The target is bacterial phosphoribosyl-AMP cyclohydrolase.

Target sequence: MIKIDFEKMGGLIPAVIQDNESGEVLMVAFMDEKTLNLTLESGKTWFFSRTRNKYWMKGEESGNTQDVVEVLTDCDADTVVIKVKQNGPAACHTGNRSCFYVRYENGAWVEHSNPLFDPNTVYKK

Starting nanobody, numbered sequentially along the chain: QVQLQESGGGLVQAGGSLRLSCAASGSVSRIKAMTWYRQAPGKQREWVATMTKKDDEFYASSVEGRFTLSRDNAKNTVYLQMNSLKPEDTAVYYCNLNRNFRQYWGQGTQVTVSS

The two are predicted to dock like this:
Amino acid sequence: MIKIDFEKMGGLIPAVIQDNESGEVLMVAFMDEKTLNLTLESGKTWFFSRTRNKYWMKGEESGNTQDVVEVLTDCDADTVVIKVKQNGPAACHTGNRSCFYVRYENGAWVEHSNPLFDPNTVYKK
Amino acid sequence: QVQLQESGGGLVQAGGSLRLSCAASGSVSRIKAMTWYRQAPGKQREWVATMTKKDDEFYASSVEGRFTLSRDNAKNTVYLQMNSLKPEDTAVYYCNLNRNFRQYWGQGTQVTVSS
Repeated sequence: MIKIDFEKMGGLIPAVIQDNESGEVLMVAFMDEKTLNLTLESGKTWFFSRTRNKYWMKGEESGNTQDVVEVLTDCDADTVVIKVKQNGPAACHTGNRSCFYVRYENGAWVEHSNPLFDPNTVYKK
Repeated sequence: QVQLQESGGGLVQAGGSLRLSCAASGSVSRIKAMTWYRQAPGKQREWVATMTKKDDEFYASSVEGRFTLSRDNAKNTVYLQMNSLKPEDTAVYYCNLNRNFRQYWGQGTQVTVSS
């Protein structure tokens, strides 16, 4: 029976969040065993924030929640891919659909940012 | 299939209390995670609180310390005790659960907090 390996990264695994419809990678965040179980039980993505030392549900403030469709793990069981139905236009706190909006091209890192809402009016700092 | 029914809403003065209930019925078994959301007119639905199968409790910062989850497994029911209510808590409250990555929602119960 495969067990998810939380020990490799001190109790955490990376979770890659992928748009189930488009295949786009939306974000990467971290889960401990409790947040992985909470994600599986609730069908909404939950993460652990090291900086806030806190569990949080994606979209809890913005409404841009993520409904789980499928969960996969890799051959070492130390990473999960979670295919989601992304509610709302943006998965990133910057207002972008994806957190991966900076592309390496022509020897430089180039921003292709297109915020779909003003993050300062949605997220309180 | 799973059916959810919220109850316990109503009109209450600021500083007052209400207890909401969410009863699950249908294709059975013990409730795993149960989540409360709320939606005020013209706003997006927002997360309020979640209780897990193991009775861990999580609360939105806006309600932490004022709202408390509890459960009655014999009745297949989760409760949301809401104390120190504020006008900002006025909304339709929905309960939600997940079975096999399918989300089930109740019809909602109205909570109105007058100033």

All structures and binding effects here are computed, and none has been tested in the lab.

## Variant 1: Asn98Arg

Asn98Arg, in CDR3, is predicted to destabilize the complex severely. The binder's Asn98 hydrogen-bonds to the backbone of target Leu40 and Glu41 and rests against Ser42 and Gly43. With arginine, no reliable binding mode emerges. Its long side chain probably cannot fit so close to the target's main chain.

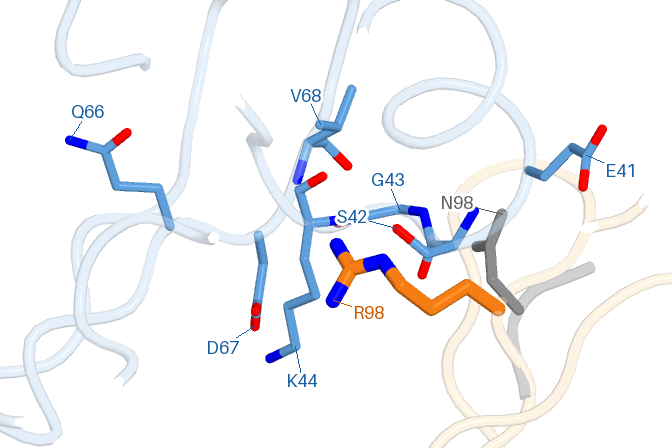
Asn98Arg overlaid on the parent's pose near target Glu41, Ser42 and Gly43, with the old side chain gray, the new one orange and target residues blue. In every panel, a dashed line is a polar contact in that particular model; some don't hold up in repeat predictions, and the text doesn't count them.

## Variant 2: Phe101Asn

Predicted affinity is lower with Phe101Asn, also in CDR3. The phenyl ring covers a hydrophobic patch formed by target Leu40, Val68 and Val71. Asparagine gives that up for a hydrogen bond to the backbone of target Val69, while binder Trp47 gains a main-chain bond to target Glu60. These polar gains apparently cannot replace the buried nonpolar surface.

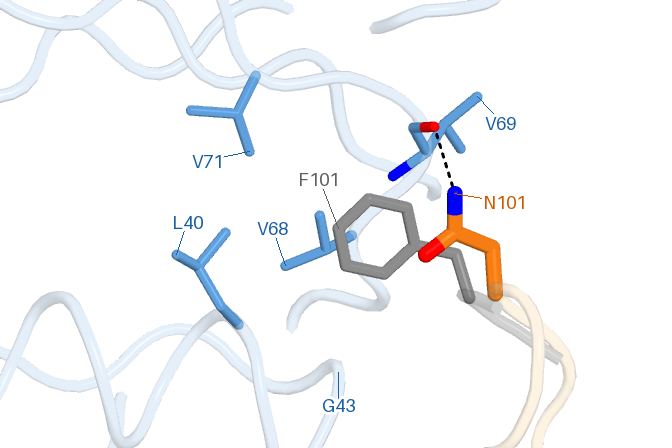
Phe101Asn beside target Leu40, Val68, Val69 and Val71.

## Variant 3: Gln103Arg

The CDR3 mutation Gln103Arg is predicted to be harmful. Glutamine hydrogen-bonds to the backbone of target Ser42. Arginine keeps that bond and adds one to the Gly43 backbone, but it also lies against target Lys44. Repulsion between the positive charges may outweigh the extra bond.

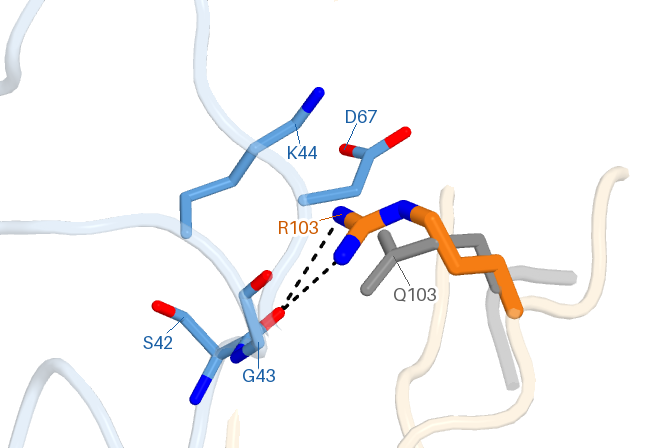
Gln103Arg with target Ser42, Gly43 and Lys44.

## Variant 4: Gln103His

Gln103His is predicted to destabilize the complex. Histidine leans on target Gly43 but loses the bond to the Ser42 backbone, perhaps because its rigid ring cannot place a donor where glutamine does. Elsewhere, binder Phe58 loses contact with target Trp46.

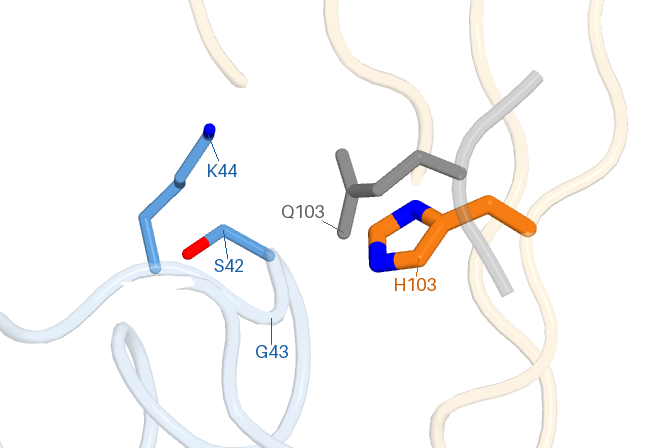
Gln103His with target Ser42, Gly43 and Lys44.

## Variant 5: Phe101Ile

With Phe101Ile, predicted affinity is much lower. Isoleucine is hydrophobic, like the ring it replaces on target Leu40, Val68 and Val71, yet this variant has no dependable docked structure. Hydrophobicity alone seems insufficient, and a shorter chain branched at the beta carbon may have the wrong reach and shape.

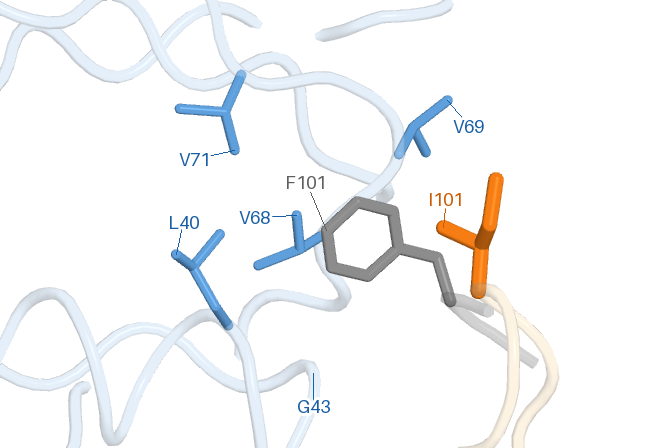
Phe101Ile near target Leu40, Val68 and Val71.

## Variant 6: Val28Thr

Val28Thr, in CDR1, is predicted to be harmless, with no real gain. Neither residue touches the target consistently, so trading a methyl for a hydroxyl probably matters little here. The parent sequence keeps valine.

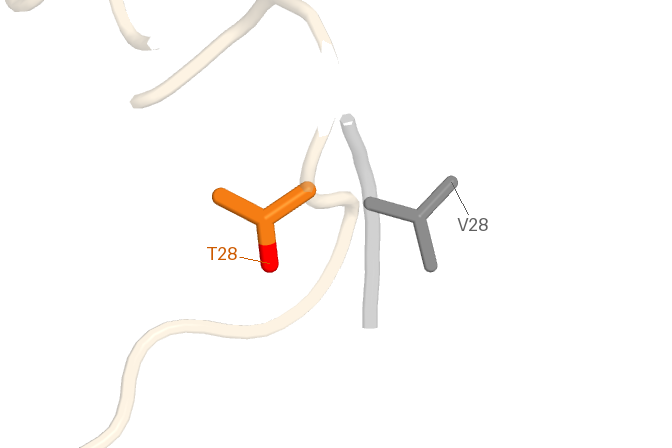
Val28Thr, with no target residue close enough to draw.

## Variant 7: Phe101Thr

Phe101Thr is predicted to be very harmful. In place of the ring's packing, threonine only grazes target Val68 and Val69, and binder Asn98 loses its bond to the backbone of target Glu41. This suggests that the ring also helps hold the neighboring part of CDR3 in position.

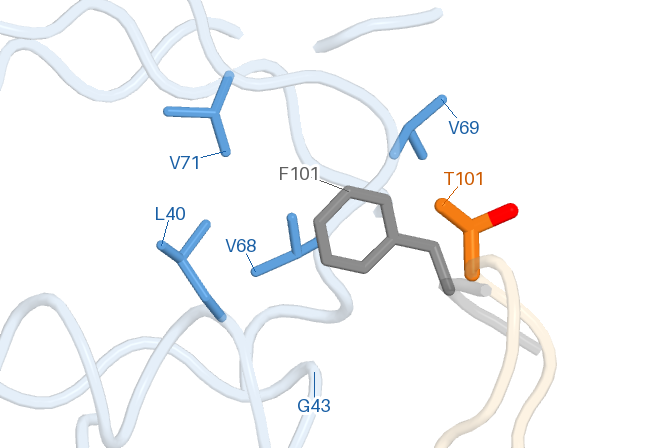
Phe101Thr beside target Leu40, Val68, Val69 and Val71.

## Variant 8: Asn98Asp

Asn98Asp leaves predicted affinity about the same. Aspartate still sits against target Ser42 and Gly43 but, lacking an amide donor, loses the backbone bonds to Leu40 and Glu41. New contacts, including binder Lys32 with target Glu41 and binder Thr52 with target Leu38, may compensate. A compact polar shape seems to matter more than those particular bonds. Asn98 stays.

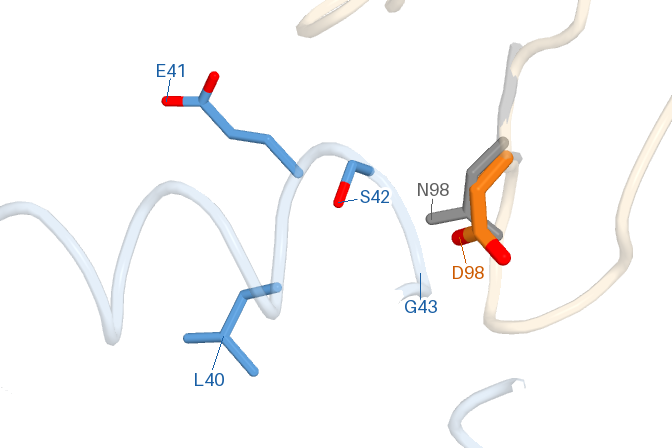
Asn98Asp against target Leu40, Glu41, Ser42 and Gly43.

## Variant 9: Phe101Val

Phe101Val is predicted to destabilize the complex strongly, and no convincing binding mode remains. Valine is probably too short to span target Leu40, Val68 and Val71. Like isoleucine and threonine, it is beta-branched, and all three fare worse than asparagine, so branching may also disturb the loop.

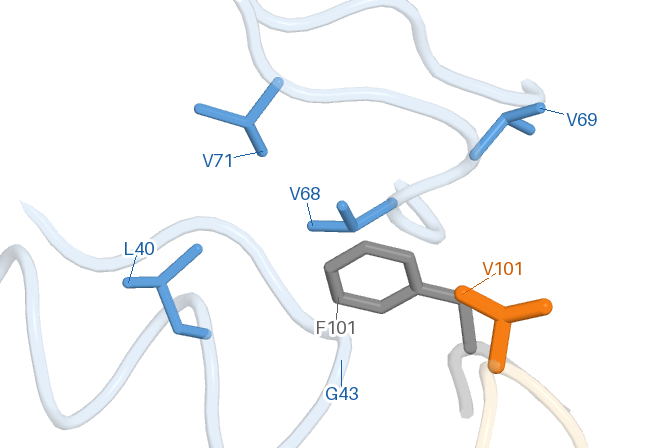
Phe101Val near target Leu40, Val68 and Val71.

## Variant 10: Lys53Ser

Lys53Ser, in CDR2, is predicted to be helpful. Despite its positive charge, lysine bonds to target Glu41 only through its backbone. Serine keeps that bond and adds one from its hydroxyl, so a short donor seems better placed for this helical glutamate.

Binder Thr50 and Lys54 also pick up target Leu38 and Asn37, respectively, while binder Phe58 loses target Lys34 and Trp46. This variant becomes the parent sequence.

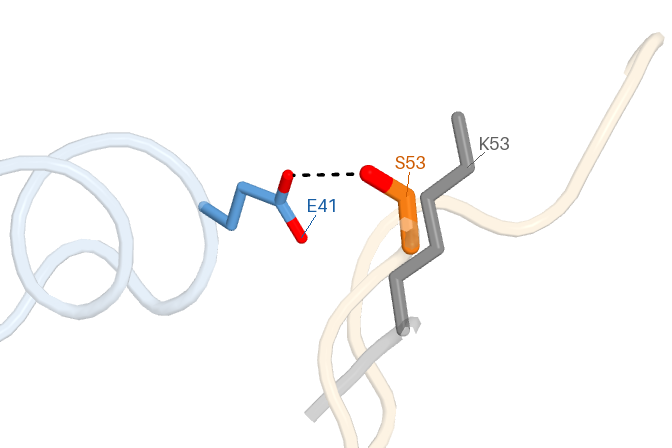
Lys53Ser next to target Glu41.

## Variant 11: Ser53Arg

Against the new parent sequence, Ser53Arg lowers predicted affinity. The backbone bond to target Glu41 survives, but the hydroxyl's bond is gone and no salt bridge replaces it. Like lysine, arginine may be too long to pair with a carboxylate this close.

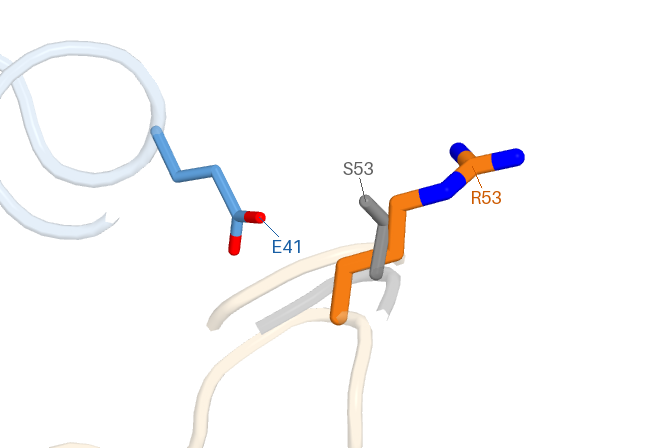
Ser53Arg next to target Glu41.

## Variant 12: Ser53Phe

Ser53Phe is predicted to be harmful. Both the backbone and side-chain bonds to target Glu41 disappear, and phenylalanine merely brushes that residue. A bulky ring offers a carboxylate no donor and may push the loop away, which would fit the lost contacts with target Asn37 and Leu38.

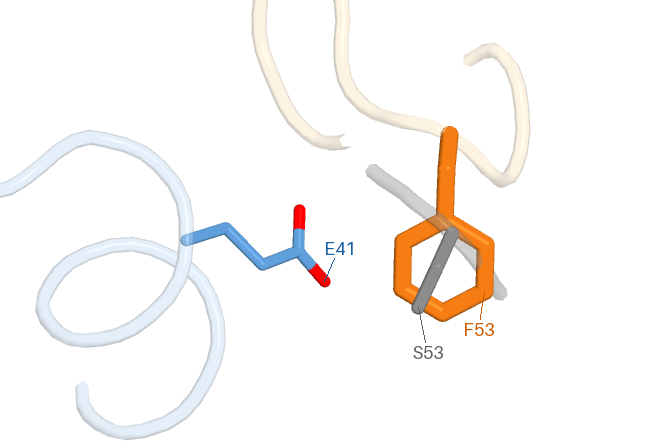
Ser53Phe next to target Glu41.

## Variant 13: Phe58Tyr

Predicted affinity is essentially unchanged by Phe58Tyr in CDR2. Tyrosine keeps the ring's contacts with target Leu38 and Tyr55 and reaches Trp46 too, while binder Thr50 and Lys54 lose their contacts. The added hydroxyl finds no bonding partner on the target, so the shared ring probably does the work. Phe58 is retained.

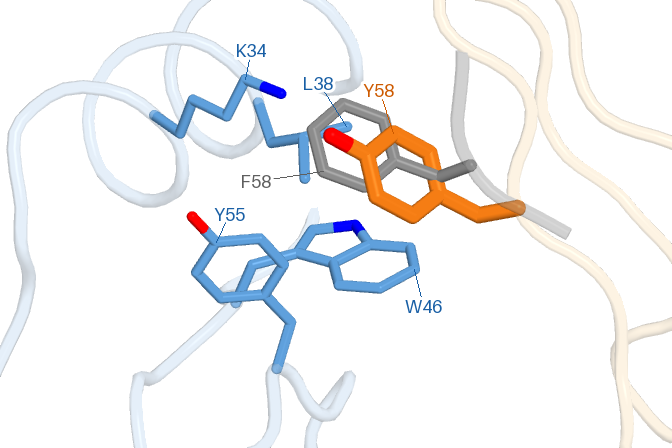
Phe58Tyr among target Lys34, Leu38, Trp46 and Tyr55.

## Variant 14: Lys54Thr

The CDR2 mutation Lys54Thr is predicted to be harmless but no improvement. Lysine lies against target Asn37, whereas the shorter threonine has no lasting contact. That interaction appears dispensable, though small shifts elsewhere could offset its loss. The parent sequence keeps Lys54.

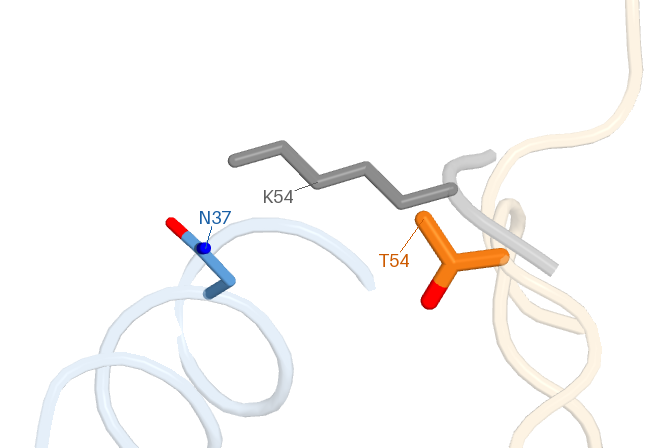
Lys54Thr near target Asn37.

## Variant 15: Asn98Leu

Asn98Leu is predicted to destabilize the complex. Leucine touches target Glu41 and Gly43 but cannot hydrogen-bond to the Leu40 and Glu41 backbone, and binder Gln103 loses its bond to target Ser42. Since aspartate is tolerated without the asparagine's bonds, the likelier problem is a bulkier, nonpolar group against polar main chain.

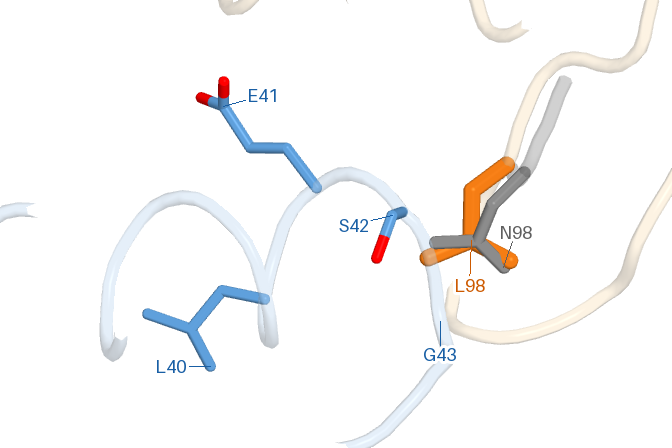
Asn98Leu against target Leu40, Glu41, Ser42 and Gly43.

## Variant 16: Ala33Leu

Predicted affinity is higher with Ala33Leu in CDR1. Alanine touches only target Glu41, while leucine extends to Ser42, plausibly filling spare room along the helix.

The neighbors shift as well. Binder Thr50 moves from target Leu38 to Trp46, and binder Phe58 regains Trp46. Binder Ser53 loses its backbone bond to target Glu41 but keeps the hydroxyl bond, and binder Lys54 leaves target Asn37. The mutation joins Lys53Ser in the parent sequence.

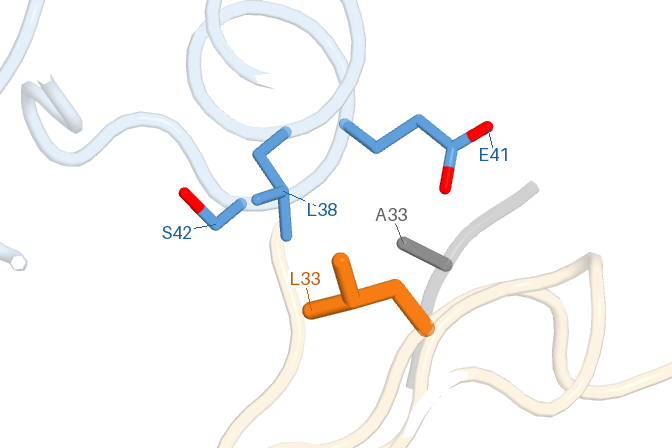
Ala33Leu alongside target Leu38, Glu41 and Ser42.

## Variant 17: Phe58Tyr

With Leu33 in place, Phe58Tyr is predicted to neither stabilize nor destabilize the complex appreciably. Both rings lie against target Leu38, Trp46 and Tyr55, and the hydroxyl again adds no interaction. The parent sequence keeps phenylalanine.

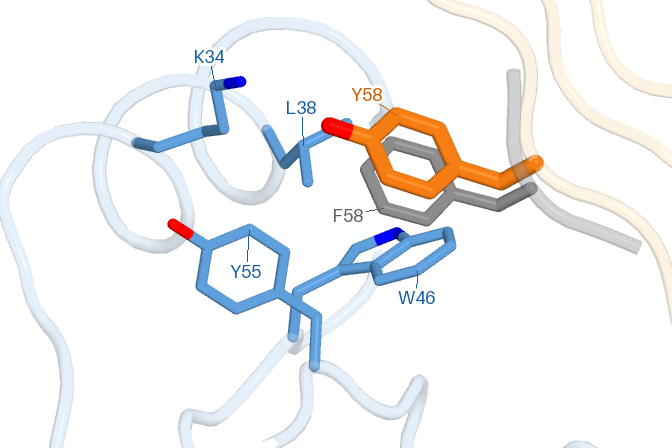
Phe58Tyr among target Lys34, Leu38, Trp46 and Tyr55.

## Variant 18: Asn98Glu

Asn98Glu lowers predicted affinity sharply. Asparagine fits closely against target Leu40 through Gly43, whereas the glutamate variant yields no trustworthy complex. Aspartate carries the same charge and was tolerated in an earlier parent sequence, so the extra length is the more likely cause.

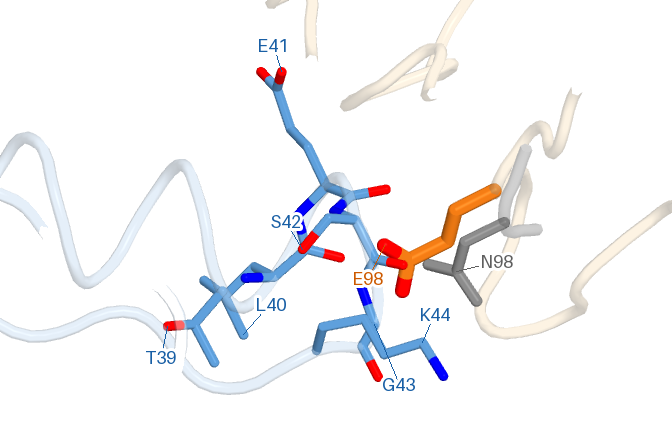
Asn98Glu overlaid on the parent's pose near target Leu40, Glu41, Ser42 and Gly43.

## The resulting design

The best design carries Ala33Leu+Lys53Ser. Its predicted affinity is much higher than that of the starting nanobody, and its interface is modeled with confidence.

Final sequence: QVQLQESGGGLVQAGGSLRLSCAASGSVSRIKLMTWYRQAPGKQREWVATMTSKDDEFYASSVEGRFTLSRDNAKNTVYLQMNSLKPEDTAVYYCNLNRNFRQYWGQGTQVTVSS

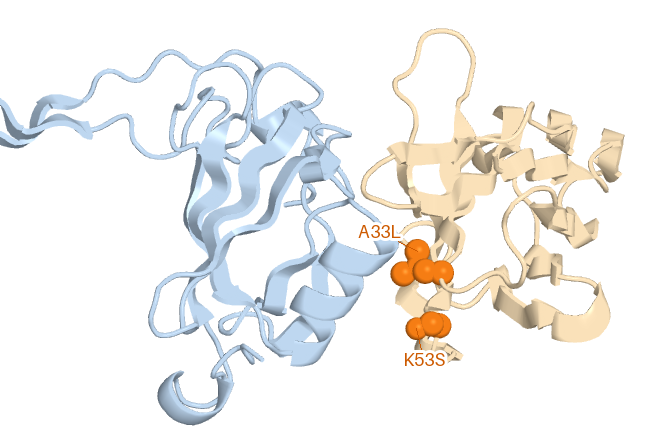
The final complex, with the target pale blue, the binder pale orange and the Ala33Leu and Lys53Ser side chains as orange spheres.

## What this target wants

The predictions favor a close fit around target Leu40 through Gly43. On the binder, that means leucine over alanine at 33, a short hydrogen-bond donor such as serine at 53, a compact polar residue (asparagine or aspartate) at 98, and glutamine at 103 to reach the target's Ser42 backbone.

They also favor aromatic rings on the hydrophobic patches: binder Phe101 on target Leu40, Val68 and Val71, and phenylalanine or tyrosine at 58 on target Leu38, Trp46 and Tyr55. Framework Trp47 lies against target Trp46, Met57 and Glu60, and binder Asp56 forms a salt bridge with target Lys34, though neither is tested by mutation.

The changes to avoid, by these predictions, are smaller and especially beta-branched residues at 101, long or nonpolar ones at 98, long or bulky ones at 53, and histidine or arginine at 103, where a positive charge meets target Lys44.